# Mutating a minibinder against GreA

The target is transcription elongation factor GreA from Olsenella: MENVEPDVNIMSKASYKRLEERLAQLEDVERPKIVAEIQRAREHGDLSENSEYDAAREAQRQNESLISELRSQLANARIIEGNADAVSLDDEVELEDGAGERETITIVSTAEVDVLENRISNASPLGAALFNHSVGDTVSYVMPSGKRESVKIVSIKHRDQGDDRSL

The starting binder has 78 residues: PPEPFRKPLGIPRGLKENIRRVAEKGDISEESAREFEELLADYKEWLLWFGASPTQAQVIVDRLRTERKLPVDAVRRQ

Co-folded model of the target and the binder:
């Protein structure tokens, strides 16, 4: 097992590029948009009771926090290559539980987690359990409830197209 | 589908429905607020379990909280 230094973030080459584009979106599009929203809210009178102003200021704080974190993740990123024989970053993994129910998930970097799209990080309990395993392997993981569950890897689809429309 | 993908999908829907009831029906009761905060706490737990960073999870939660606050404040101004 290779040592990972504090603050090192592994990711695919495609993920790094997507995060650079996301950072540019936050800095070049969202930041100016939020500044405009703050200005518009100021034109509505008493700022001490202006919920639109409060919301715009909160959006500003949130956007700056995301920018700061994303800059740190990119500065500390380590690009890894995929593995044709095992689960790795950006892979779509089909899973089957003991009841025969199936679900497809995508293993992503921490910054790309998305519950609605079944994108889990390689550092999550399930993602870590799957990483470097092959089709036919059964892995176990701990649910938020504390219960241990198992799933079988049915198939692995490596992303080989470089689709820039992600997100 | 396995439980970790079935259960958390319903939480965003419940959060949005709670917000809609505030906006459409003025539902700003203590029970409505408690329901929202309980769903929000559950959602944050699932975000962290999926491996979102604490910063990312908190931003998502705070955005949803703000999304509800706007219509709550509008109802109170009436």
């Amino acid at each position: 097992m290779e040592n990972v230094e504090p603050d090192v973030n592994i990711m695919s080459k495609a993920s790094y590029k997507r995060l650079e584009e996301r950072l540019a979106q936050l800095e070049d599009v969202e930041r100016p948009k939020i500044v405009a929203e703050i200005q518009r809210a100021r034109e509505h009178g008493d700022l001490s009771e202006n919920s639109e102003y409060d919301a715009a200021r909160e959006a500003q704080r949130q956007n700056e926090s995301l920018i700061s974190e994303l800059r740190s993740q990119l500065a500390n990123a380590r690009i890894i290559e995929g593995n044709a024989d095992a689960v790795s970053l950006d892979d779509e993994v089909e899973l089957e539980d003991g009841a025969g129910e199936r679900e497809t998930i995508t293993i992503v970097s921490t910054a790309e987690v998305d519950v609605l799209e079944n994108r889990i990080s390689n550092a999550s309990p399930l993602g870590a359990a799957l990483f470097n395993h092959s089709v036919g392997d059964t892995v176990s993981y701990v649910m938020p409830s504390g219960k241990r569950e198992s799933v079988k890897i049915v198939s692995i689809k490596h992303r080989d197209q470089g689709d820039d429309r992600s997100l | 589908p396995p439980e970790p993908f079935r259960k958390p999908l319903g939480i965003p829907r419940g959060l949005k429905e709670n917000i809609r009831r505030v906006a459409e029906k003025g539902d700003i009761s203590e029970e409505s607020a408690r329901e929202f905060e309980e769903l929000l706490a559950d959602y944050k737990e699932w975000l962290l379990w999926f491996g979102a960073s604490p910063t990312q999870a908190q931003v998502i939660v705070d955005r949803l909280r703000t999304e509800r606050k706007l219509p709550v404040d509008a109802v109170r101004r009436q």

The binder's first two helices meet a largely nonpolar target patch that includes V115, L116, I120, L126, Y141, M143 and P144. Its third helix lies along target residues S51 to E69.

All structures here are computer models, and every effect on binding is predicted from them rather than measured. Each variant is compared with the template, the best design so far.

## G51→A

Binder G51, in the loop after helix 2, grazes target T110, V113, S121 and S124. Is G51→A predicted to make the binder stickier?

No, far less sticky, and no reliable binding pose emerges. The loop may have no room for a methyl group, or may need a backbone shape that favors glycine.

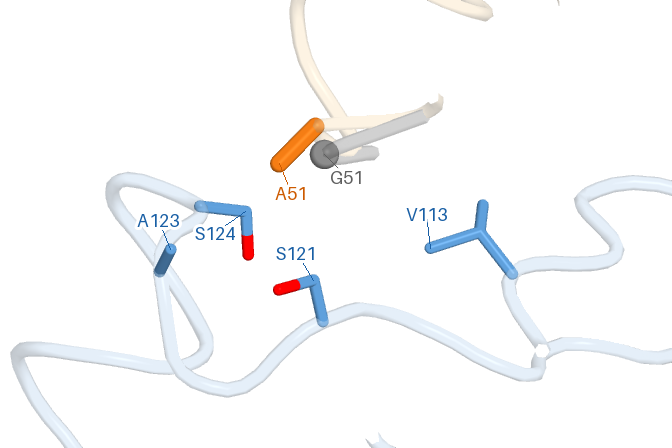
G51→A near target V113, S121 and S124, with the old side chain gray, the new one orange and target residues blue. Only one of the repeated predictions is pictured each time, with dashes for its possible hydrogen bonds; the text goes by what most predictions agree on, which may be fewer bonds.

## Q56→R

Binder Q56, in helix 3, hydrogen-bonds to the backbone of target A111. Does Q56→R hurt predicted binding?

No, it is essentially neutral, and the template stays. Arginine rests against target A111 and E112 and bonds to the V113 backbone, but approaches the like charge of R22. Gains and losses here and elsewhere may cancel.

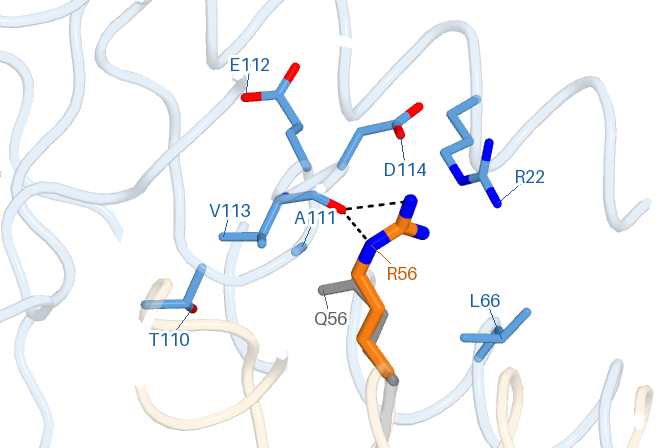
Q56→R among target R22, A111, E112 and V113.

## W49→F

Binder W49, in helix 2, nestles among target P125, L126, Y141, M143 and P144 and hydrogen-bonds to the V142 backbone. Does W49→F raise predicted binding?

It doesn't; it lowers it. Phenylalanine keeps most of these partners but loses L126 and the hydrogen bond. Tryptophan's larger ring and its NH donor probably both matter.

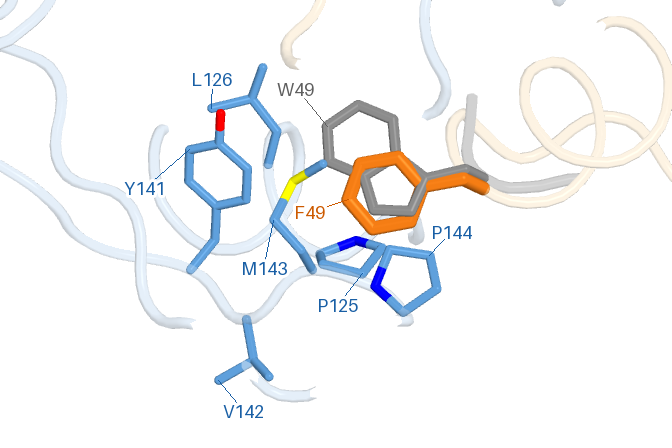
W49→F beside target P125, L126, Y141, V142, M143 and P144.

## F5→M

Binder F5, in helix 1, lies against target E103, I105, N118 and L126. Does F5→M make the modelled binder stickier?

No, less sticky. Methionine gives up those contacts and only brushes target E101. A flexible chain seems a poor substitute for a broad, flat ring.

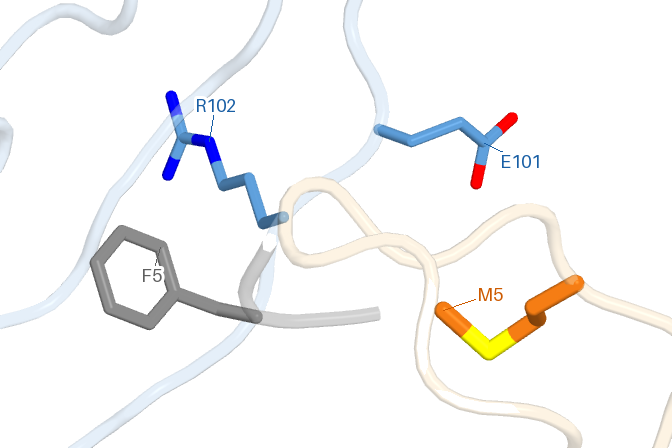
F5→M near target E101 and R102, with the old binder overlaid on the new pose.

## F5→V

F5→V puts a short, branched side chain in place of the same ring against target I105 and L126. Is binding expected to suffer?

Yes, it suffers. Valine scarcely reaches target E103, the pose shifts, and binder P4, P8 and E45 lose contacts while helix 3 gains some. Both replacements suggest that being nonpolar is not enough here.

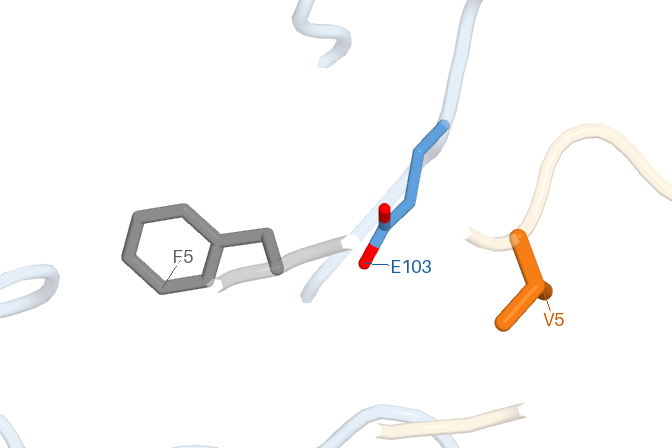
F5→V near target E103, with the old binder overlaid on the new pose.

## D62→E

Binder D62, in helix 3, sits near target E58, another negative charge. Does D62→E raise computed binding?

No, it lowers it. Glutamate no longer crowds E58 and just grazes target Q62, while distant binder P4 loses target M143. The local contacts do not explain the decline.

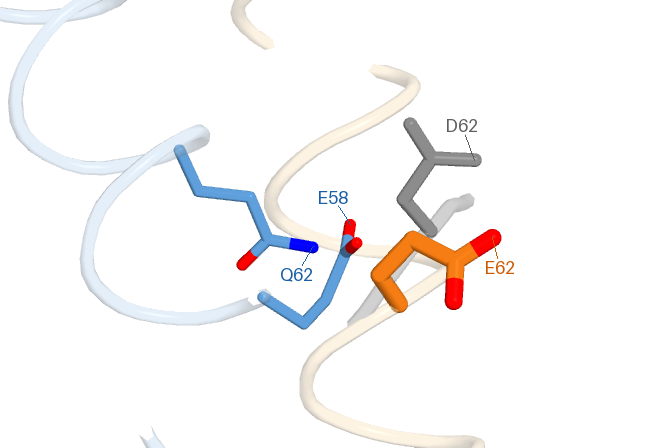
D62→E beside target E58 and Q62.

## G51→L + A52→F

In the binder's loop, G51 skims target S121 and its surroundings, and A52 rests on V113. Is G51→L + A52→F predicted to be stickier?

No, far less sticky, with no dependable pose. Since alanine at 51 is already disruptive, leucine could be enough to explain this, but the two mutations are not separated.

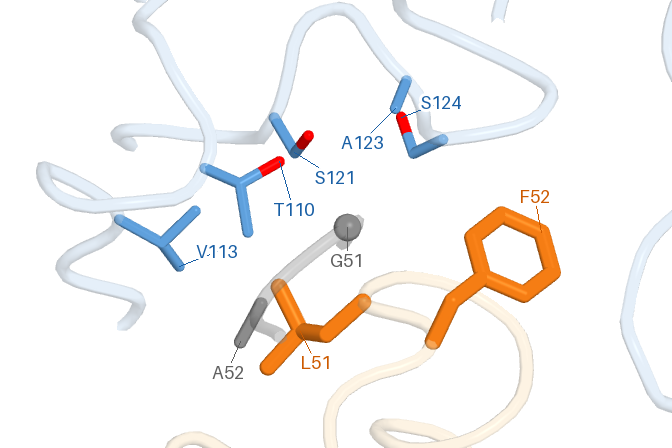
G51→L + A52→F near target T110, V113, S121 and S124.

## E3→Q + Q56→N

Binder E3 touches target M143 near the like charge of E149, and binder Q56 bonds to the target's A111 backbone. Does E3→Q + Q56→N hurt predicted binding?

Yes, binding suffers. Binder Q3 moves to target E101, and binder P4 trades M143 for D97 and Y141. Binder N56 loses the hydrogen bond, perhaps because it is too short. Either mutation could be responsible.

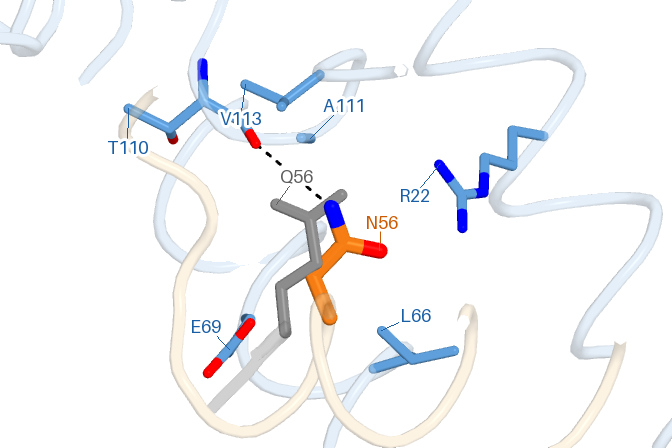
Q56→N near target R22, T110 and A111.

## T55→Y

Binder T55, in helix 3, sits against target S65 and E69. Does T55→Y raise predicted binding?

It doesn't; binding falls sharply, and the model finds no convincing pose. A large ring probably cannot fit where these two helices meet.

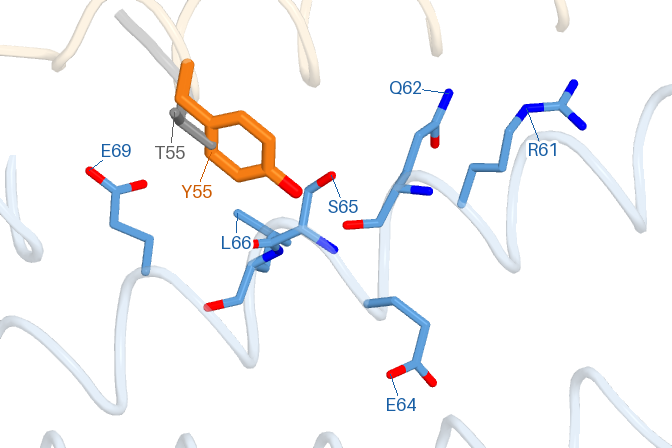
T55→Y near target S65 and E69, with the variant overlaid on the earlier design's pose.

## E67→K + P71→L

Binder E67 and P71, both in helix 3, make no lasting contact with the target. Does E67→K + P71→L make the modelled binder stickier?

Yes, stickier, and this variant becomes the template. Neither new residue holds the target, so the effect is presumably indirect. Removing proline may steady the helix, and lysine may suit an acidic target, but neither is tested alone.

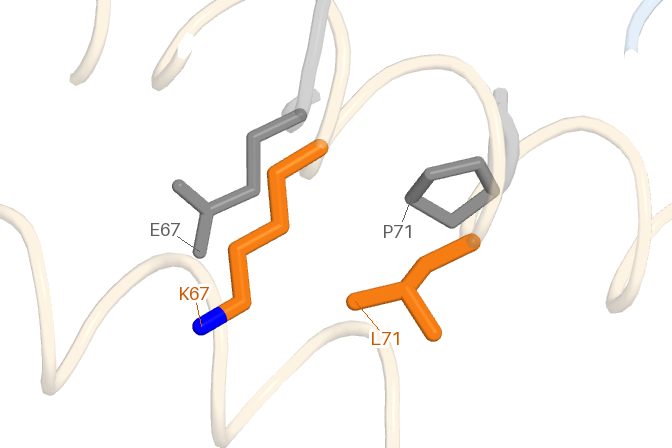
E67→K + P71→L, with no target residue close enough to draw.

## L9→I + E45→D

Binder L9 leans on target L116, and binder E45 on target P144. Does L9→I + E45→D harm expected binding?

No, it is essentially neutral, so the template is unchanged. Isoleucine only skims L116, and the shorter aspartate lets go of P144. Both contacts appear to be minor.

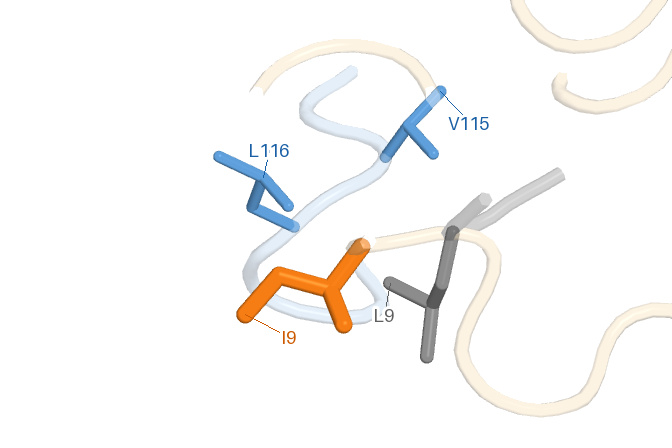
L9→I beside target V115 and L116.

## P8→V

Binder P8, in helix 1, touches target V115. Does P8→V raise predicted binding?

It does, and the template now carries V8. Valine still meets V115, while binder L9 and Y43 lose contacts and binder E3 draws near target E149. Contacts do not explain the gain; restoring the backbone NH that proline lacks may help the helix.

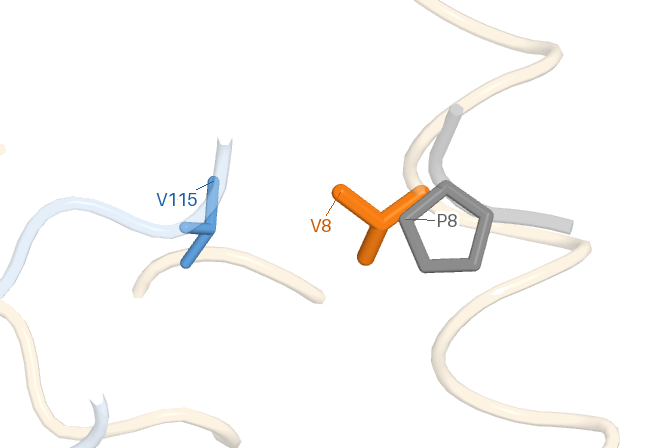
P8→V beside target V115.

## R77→Q

Binder R77, at the end of helix 3, only brushes target S51. Is R77→Q predicted to be stickier?

No, about equally sticky, and it is not kept. Glutamine makes no persistent contact, suggesting that this position contributes little.

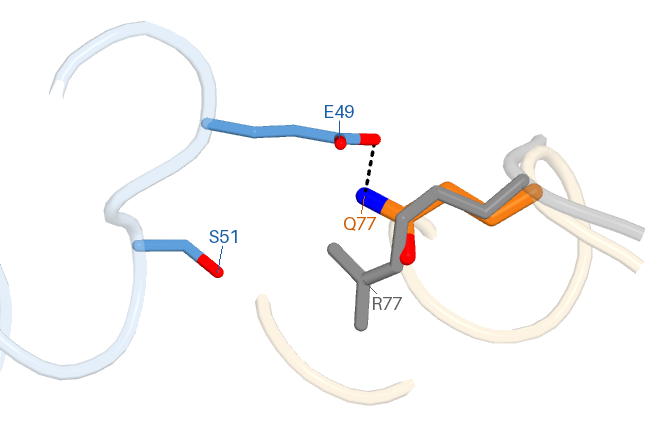
R77→Q near target E49 and S51.

## L47→V + A52→V

Binder L47 rests on target V115, and binder A52 on target V113. Does L47→V + A52→V hurt computed binding?

Yes, it does. Both valines keep those partners, but binder Q56 loses its bond to target A111. Branching near the backbone may disturb helix 2 or the loop, though neither mutation can be singled out.

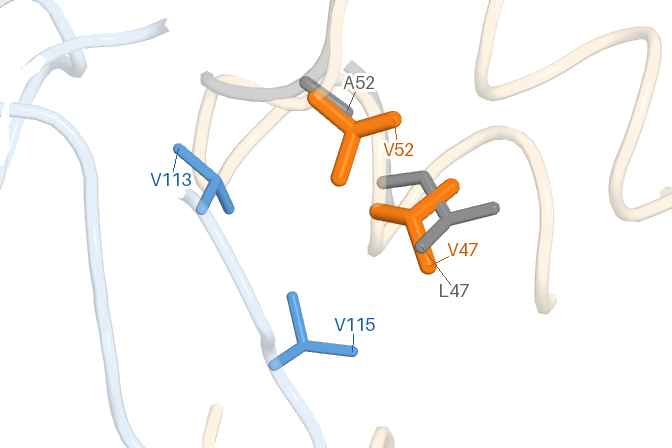
L47→V + A52→V beside target V113 and V115.

## P12→H

In the current template, binder P12 in helix 1 hardly reaches target L116. Does P12→H raise predicted binding?

It does, and H12 joins the template. Histidine settles against L116. Its longer reach, the removal of a helical proline, or both may account for the gain.

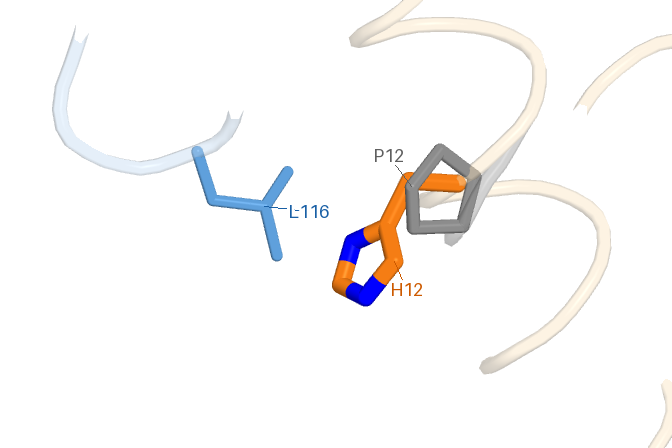
P12→H beside target L116.

## H12→Y

Binder H12 lies against target L116. Does H12→Y make the modelled binder stickier?

No, about equally sticky, so histidine stays. Tyrosine also covers L116, suggesting that either ring serves.

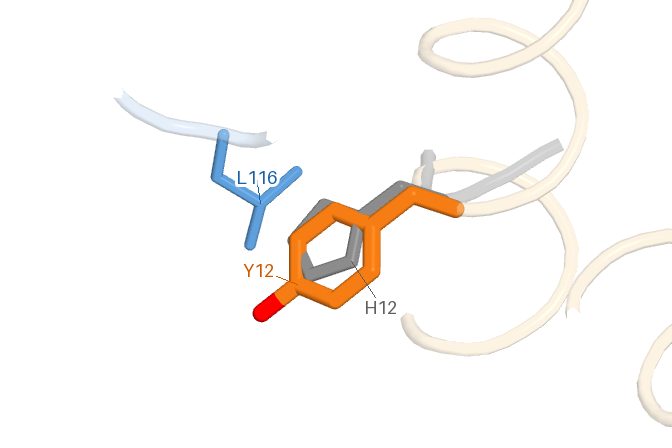
H12→Y beside target L116.

## The resulting design

The best design carries P8→V + P12→H + E67→K + P71→L. It is predicted to bind far better than the start, with a confidently modelled interface.

Its sequence is: PPEPFRKVLGIHRGLKENIRRVAEKGDISEESAREFEELLADYKEWLLWFGASPTQAQVIVDRLRTKRKLLVDAVRRQ

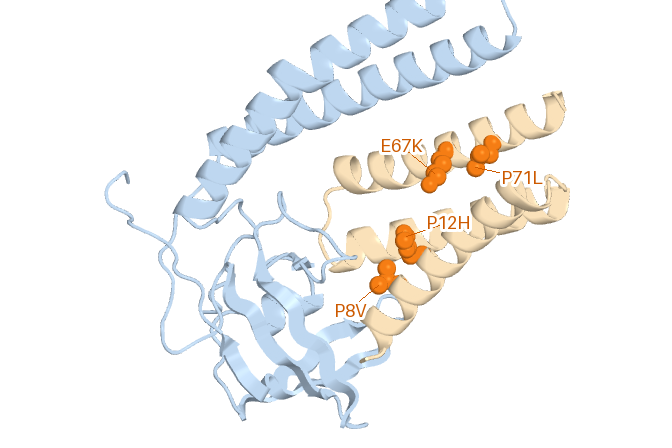
The final complex, with the target pale blue, the binder pale orange and the changed side chains as orange spheres.

## What this target wants

The predictions favor two aromatic anchors: binder F5 against target I105 and L126, and binder W49 against the P125, Y141 and M143 patch, bonding to the V142 backbone. They also favor valine at binder position 8 against target V115, and a ring at 12 against L116. Binder F50 contacts target V115, I120 and S121, but is never varied.

In the binder's loop and helix 3, the models prefer glycine at 51, threonine over tyrosine at 55, and aspartate over glutamate at 62. Position 56 seems to suit a long side chain that can bond to the target backbone, either glutamine or arginine.

The predictions argue against shrinking the anchors or adding bulk at 51 or 55. Every improving variant replaces a proline in a binder helix, which suggests, without proving, that steadier helices help too.